# Fitting a nanobody to the helices of a STAS/SEC14 domain

This site on a Thalassomonas STAS/SEC14 domain-containing protein posed a problem of mixed chemistry. Its helices placed greasy side chains beside acids and bases, so a nanobody had to cover hydrophobic surface without stranding charges away from water. All structures and binding effects here were computed, and only experiments could confirm them.

Target: MPYFCTWEAKGVYLRFSGVVTLAEVTESDDAMYEDPRFADIDYFIWDASKVTSLSLSDTQVDITAVRDMRVSLKKDRLKCAFIATEQRLIKQLEQYLEKTKALKICWQMALFQDIDRARQWLSE

Starting nanobody: QVQLQESGGGLEQPGGSLRLSCATSGVTGYGYSHGWYRQAPGKQRELVATFRLFKPIKYADFVEGRFTISRDNAKNTVYLQMNGLRPEDTAVYYCHAAYLDLDRPKLDQYWGQGTQVTVSS

The predicted pose of the binder on its target:
């Protein structure tokens, strides 16, 4: 499995490692969005700290942002913590976050390089 | 079924003006780009002007401020105001639109039939 998913009392922890494809990212997102528990979570952690390769085209980043915008119309509160350490992925996530701001997605989103900082932010 | 309907082409004198229209119907995706390309005989199709998701309007360098793209989102219609027409602007002008397919990570592209613009030499 390229990813590991744990449902927590008030959130979801999703971790990827190694070489990851867009299809795997899309599938994991859809599985979470379609789960009845999704309506009740307060946060989502996208942990790519162990990812060595994930490359999305500019169009694929655009699609991902628009899909998340459509979900946010039905789920109006969510804190999303993204964790990455590989520099190309960090830059892609920064671009993704810029696009979510342009779409005015109501979720709180932030990028971190380690889980402890992310967990601290989520407790604020 | 997505359909693009162009109108507004025709014959003009150098320095004249034309306004092209492109109405879109049958859209099921999310708008990604919508604009105009042109193709002169024996040449490759080239961008003229387009609206783009997340990016400013793009104009080809040869436009040189003479053309202005605009839109009416309520009518799903894009316009190209062409001023200062030159003989080298003679071409078939094509409306182009692209939509994000939210069920597949794919961009769906559509072309109109084209409208002829002829600028007499």
């Amino acid at each position: 499995m390229p990813y590991f998913c744990t449902w927590e009392a008030k959130g979801v922890y999703l971790r990827f490692s190694g070489v990851v494809t867009l299809a795997e990212v899309t599938e994991s997102d859809d599985a979470m969005y379609e789960d009845p528990r999704f309506a009740d979570i307060d946060y989502f952690i996208w942990d790519a700290s162990k990812v060595t390769s994930l490359s999305l085209s500019d169009t694929q980043v655009d699609i991902t942002a628009v899909r998340d915008m459509r979900v946010s119309l039905k789920k109006d509160r969510l804190k999303c913590a993204f964790i990455a350490t590989e520099q190309r992925l960090i830059k892609q996530l920064e671009q993704y976050l810029e696009k979510t701001k342009a779409l005015k997605i109501c979720w709180q989103m932030a990028l971190f390089q380690d889980i402890d900082r992310a967990r601290q932010w989520l407790s604020e | 079924q997505v359909q693009l309907q162009e109108s507004g082409g025709g014959l003009e004198q150098p320095g004249g003006s034309l306004r092209l229209s492109c109405a879109t119907s049958g859209v099921t995706g999310y708008g990604y780009s919508h604009g105009w390309y042109r193709q002169a005989p024996g040449k490759q199709r080239e961008l003229v002007a387009t609206f783009r998701l997340f990016k400013p309007i793009k104009y080809a360098d040869f436009v040189e401020g003479r053309f202005t793209i605009s839109r009416d989102n309520a009518k799903n219609t894009v316009y190209l105001q062409m001023n200062g027409l030159r003989p080298e602007d003679t071409a078939v002008y094509y409306c182009h639109a692209a939509y994000l397919d939210l069920d597949r990570p794919k961009l769906d592209q559509y072309w109109g039939q084209g409208t002829q613009v002829t600028v007499s030499s």

Numbering runs sequentially along each chain, without an antibody scheme. Mutations always refer to the nanobody.

## CDR3 and CDR1 around target I63 and V66

D101G removed a CDR3 aspartate that had no steady target contact. Predicted affinity fell sharply, and the complex could not be modelled with confidence. The aspartate may have supported the loop's shape, which flexible glycine would loosen.

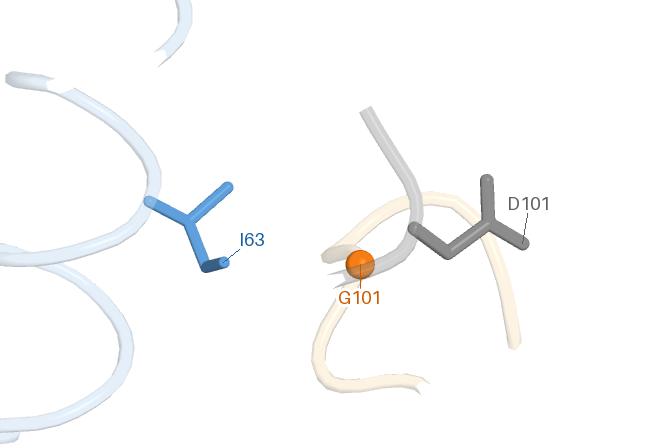
D101G near target I63, with the old side chain in gray, the new in orange and target residues in blue. Each close-up shows one of several predicted models, with close polar atoms joined by dashes; the text follows the consensus of the predictions, so the two can differ.

Y30F took the hydroxyl off a CDR1 tyrosine resting against target V66 and M69. It scored below the starting design. Phenylalanine kept those neighbors and reached target L103, so lost packing was no explanation; perhaps the hydroxyl suited a partly exposed position.

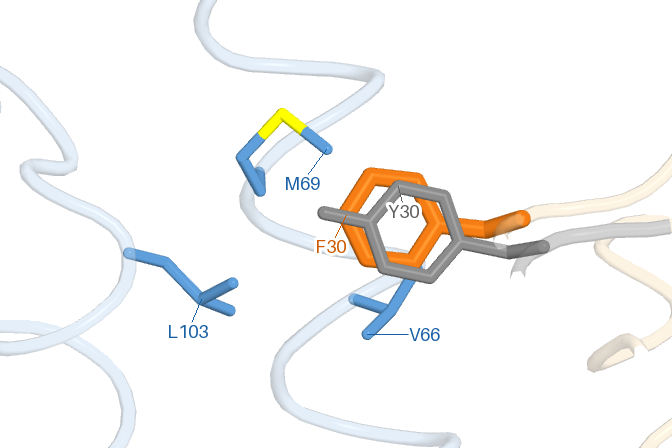
Y30F with target V66, M69 and L103.

L100M+P105V changed CDR3 residues that covered target I63 and V66 (L100) and target L22 and I63 (P105). Predicted affinity rose, making this the current lead. Both replacements kept those partners, and nanobody L107 now met target T59. Replacing proline may have let the loop settle better, though neither mutation was tested alone.

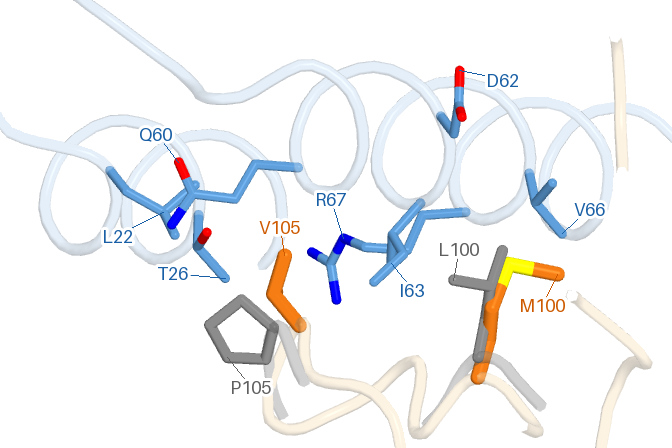
L100M+P105V among target L22, I63, V66 and their neighbors.

Y30F+V105P altered the tyrosine, now touching target V66, and the valine lying against target L22 and I63. The pair was expected to hurt. F30 touched target V66 and M69, while proline kept L22 but lost I63. Since Y30F had already scored lower alone, proline's share was unclear.

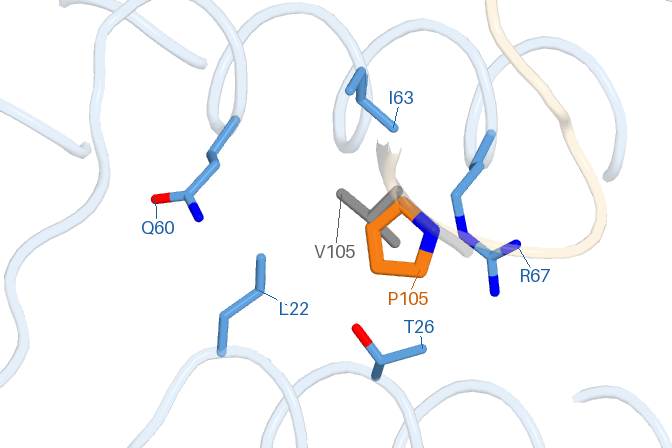
V105P with target L22, T26, Q60, I63 and R67.

## CDR1, CDR2 and the acidic patch

Y32D+F54R put charges in place of aromatics. Y32 had hydrogen-bonded to target T59 and D62, while F54 in CDR2 lay against target D62, K99, A102 and L103. This was predicted to be severely damaging. D32 made no lasting contact, and R54 touched target L103 and hydrogen-bonded to the A102 backbone. Lost ring packing and an acid near target D62 were both plausible causes.

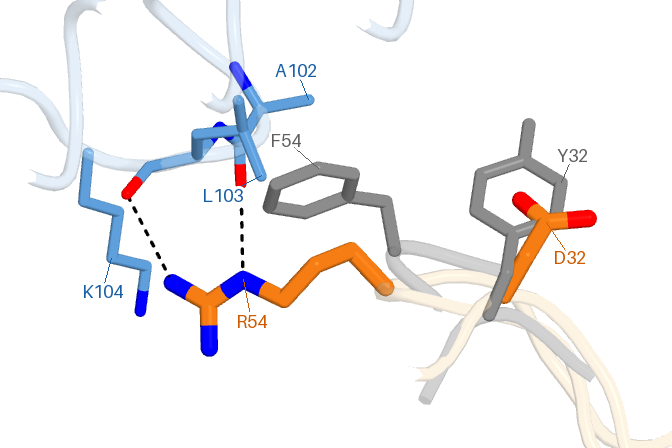
Y32D+F54R near target A102, L103 and K104, with the old binder overlaid on the new pose.

H34D replaced a CDR1 histidine with no steady hold on the target. Predicted affinity was essentially unchanged, and the current lead stayed. D34 made no contact either, but nanobody R52 gained salt bridges to target D58 and D62 while nanobody D103 lost its bridge to target R70. Those changes may have offset each other.

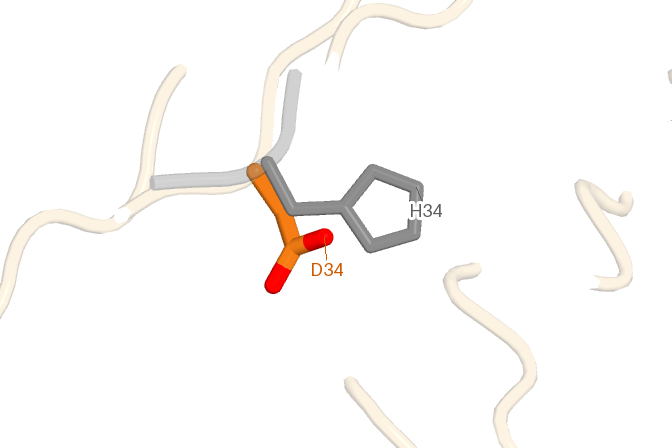
H34D, with no target residue close enough to draw.

H34D+M100L+D108N combined changes at the noncontacting H34 and D108 with a return to leucine where M100 covered target I63 and V66. It scored above the current lead and replaced it. L100 kept the same partners, the R52 bridges appeared again, and nanobody V105 traded target I63 for T26. Neither D34 nor N108 engaged the target, and no single mutation could be credited.

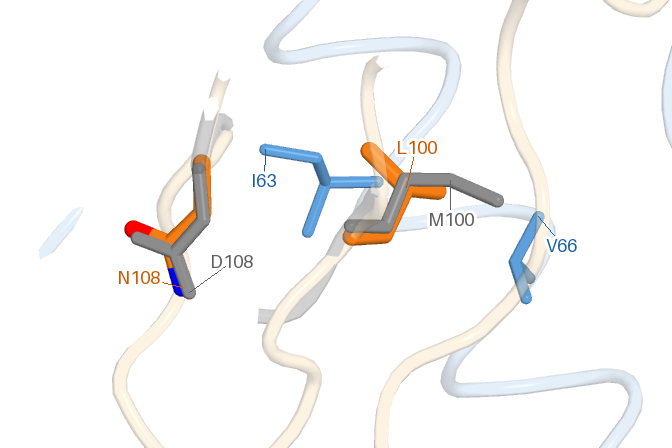
M100L and D108N, with target I63 and V66.

K55F swapped a CDR2 lysine that by then only grazed target D58. It was predicted to be tolerated, without gain, and was not kept. Phenylalanine merely brushed target K99, suggesting a peripheral position. Elsewhere, nanobody V105 regained target I63, while the R52 bridges and the hydrogen bond from Y32 to target T59 disappeared.

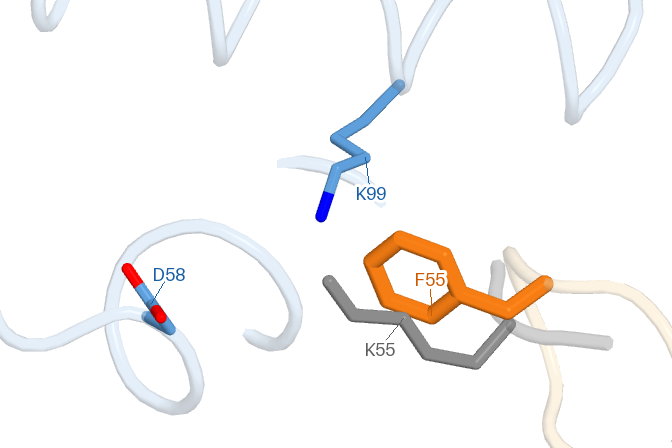
K55F with target D58 and K99.

## The central helix from target T59 to R70

Y30F+L100F+D103S changed the tyrosine on target V66 and M69, the leucine on target I63 and V66, and the aspartate paired with target R70. The design scored far below the current lead. F30 kept its partners, F100 spread onto target T59 and D62, and S103 lost the salt bridge. Nanobody Y32 also lost its bond to target T59, possibly crowded by the larger ring at 100.

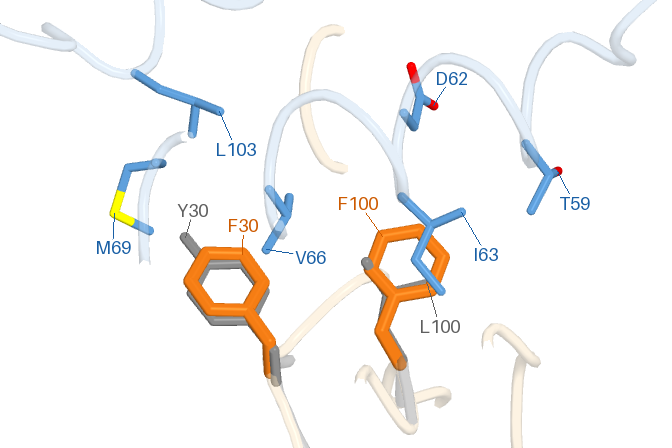
Y30F and L100F with target T59, D62, I63, V66, M69 and L103.

Y32M replaced the tyrosine that both leaned on and hydrogen-bonded to target T59 and D62. Predicted affinity dropped steeply, and no reliable binding pose emerged. Methionine offered neither a flat ring nor a hydroxyl, which probably left this polar patch without an anchor.

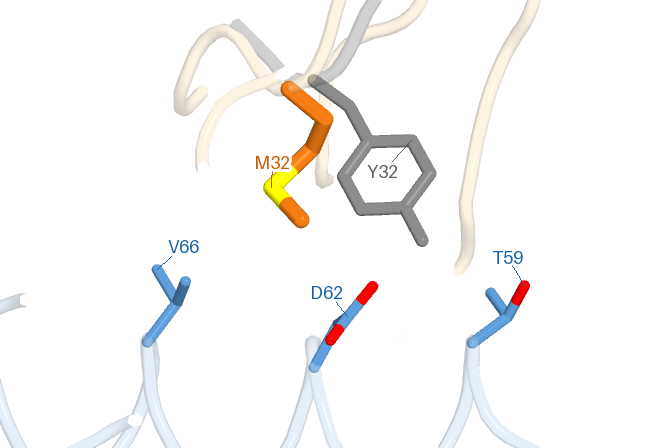
Y32M with target T59, D62 and V66.

G31L added a side chain at a CDR1 glycine lacking steady target contact. It was expected to help and became the current lead. Leucine made no steady contact either, and the R52 bridges vanished, so the contacts did not explain the gain. It may have stiffened the loop carrying Y30 and Y32.

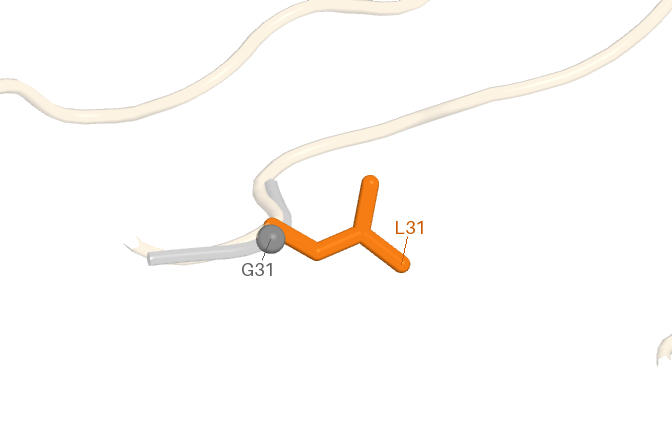
G31L, with no target residue within drawing range.

## CDR3 and the aromatic positions, from target L22 to R70

L102E introduced an acid where leucine nestled against target V66, R67 and R70, with a backbone hydrogen bond to R67. Predicted affinity fell a long way. Glutamate kept that bond and formed a salt bridge to target R70, but the packing against R70 and the bridge from nanobody D103 were lost. It apparently displaced an existing partner while sacrificing hydrophobic cover.

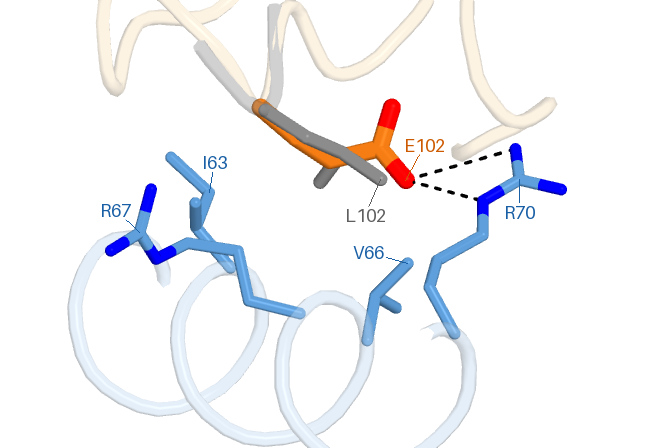
L102E with target I63, V66, R67 and R70.

Y32F+D101V+V105P changed the tyrosine bonded to target T59 and D62, the noncontacting D101, and the valine now spanning target L22, T26, I63 and R67. The combination was expected to hurt badly. F32 only rested on target D62, V101 made no contact, and proline kept just target L22 and I63. The nanobody's D103 bridge and L107 contact also went, leaving several possible causes.

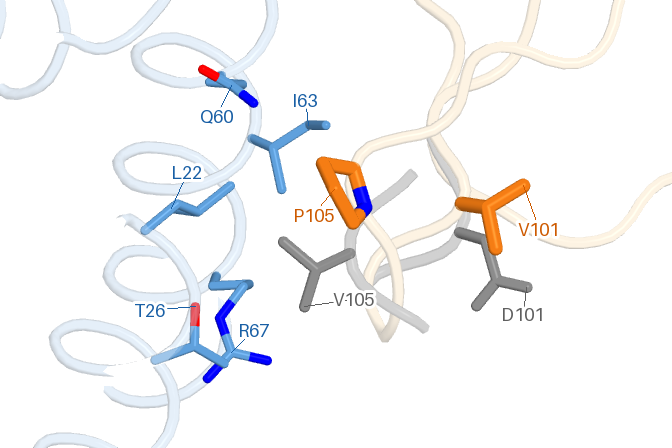
D101V and V105P, with target L22, T26, Q60, I63 and R67.

Y32F+F54M+L102M altered the same tyrosine, the ring against target D62, K99, A102 and L103, and the leucine against target V66, R67 and R70. This scored well below the current lead. Both methionines preserved their predecessors' partners, but F32 could not hydrogen-bond, and the D103 bridge was lost again. The missing hydroxyl was a likely contributor, though not isolated.

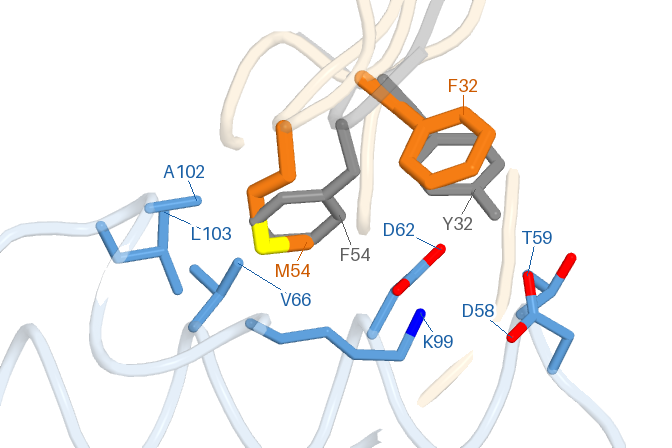
Y32F and F54M with target T59, D62, K99, A102, L103 and nearby residues.

L102Y put an aromatic ring in the leucine's place beside target V66, R67 and R70. It was predicted to be strongly damaging. Tyrosine kept the backbone bond but no longer packed against target R67, suggesting that the space suited a smaller, branched side chain.

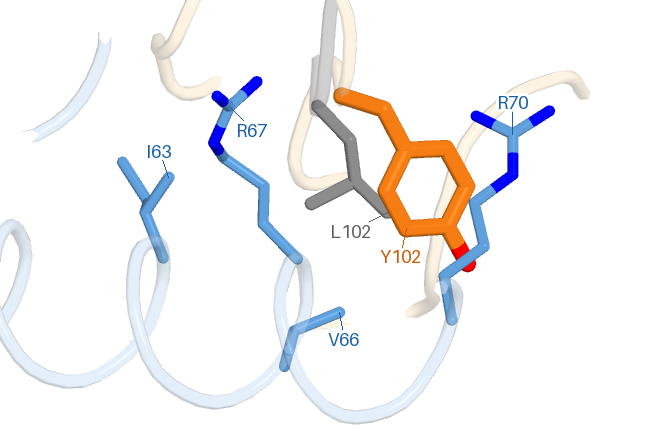
L102Y with target I63, V66, R67 and R70.

## The whole interface

The best design carried G31L+H34D+P105V+D108N. It scored far above the start, with a confidently predicted interface.

Final nanobody: QVQLQESGGGLEQPGGSLRLSCATSGVTGYLYSDGWYRQAPGKQRELVATFRLFKPIKYADFVEGRFTISRDNAKNTVYLQMNGLRPEDTAVYYCHAAYLDLDRVKLNQYWGQGTQVTVSS

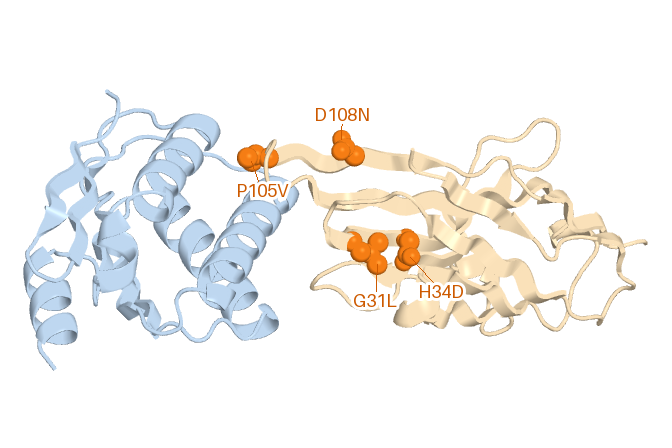
The final complex, with the target in pale blue, the nanobody in pale orange and changed side chains as orange spheres.

The predictions favored branched hydrophobic side chains on CDR3: L100 over target I63 and V66, L102 against target V66, R67 and R70, and V105 across target L22, T26, I63 and R67. Beside them, nanobody D103 paired with target R70 and L107 touched target T59. They also favored aromatics on the other loops: Y32 hydrogen-bonding to target T59 and D62, Y30 over target V66 and M69, and F54 against the target's K99, A102 and L103 patch.

They argued against replacing either tyrosine, putting an acid or a large ring at 102, or placing glycine at 101. Charge at 54, phenylalanine at 100 and proline at 105 were also suspect, though those mutations were tested only in combinations. Extra contacts or salt bridges did not reliably raise predicted affinity, while positions 31 and 101 mattered without steadily touching the target.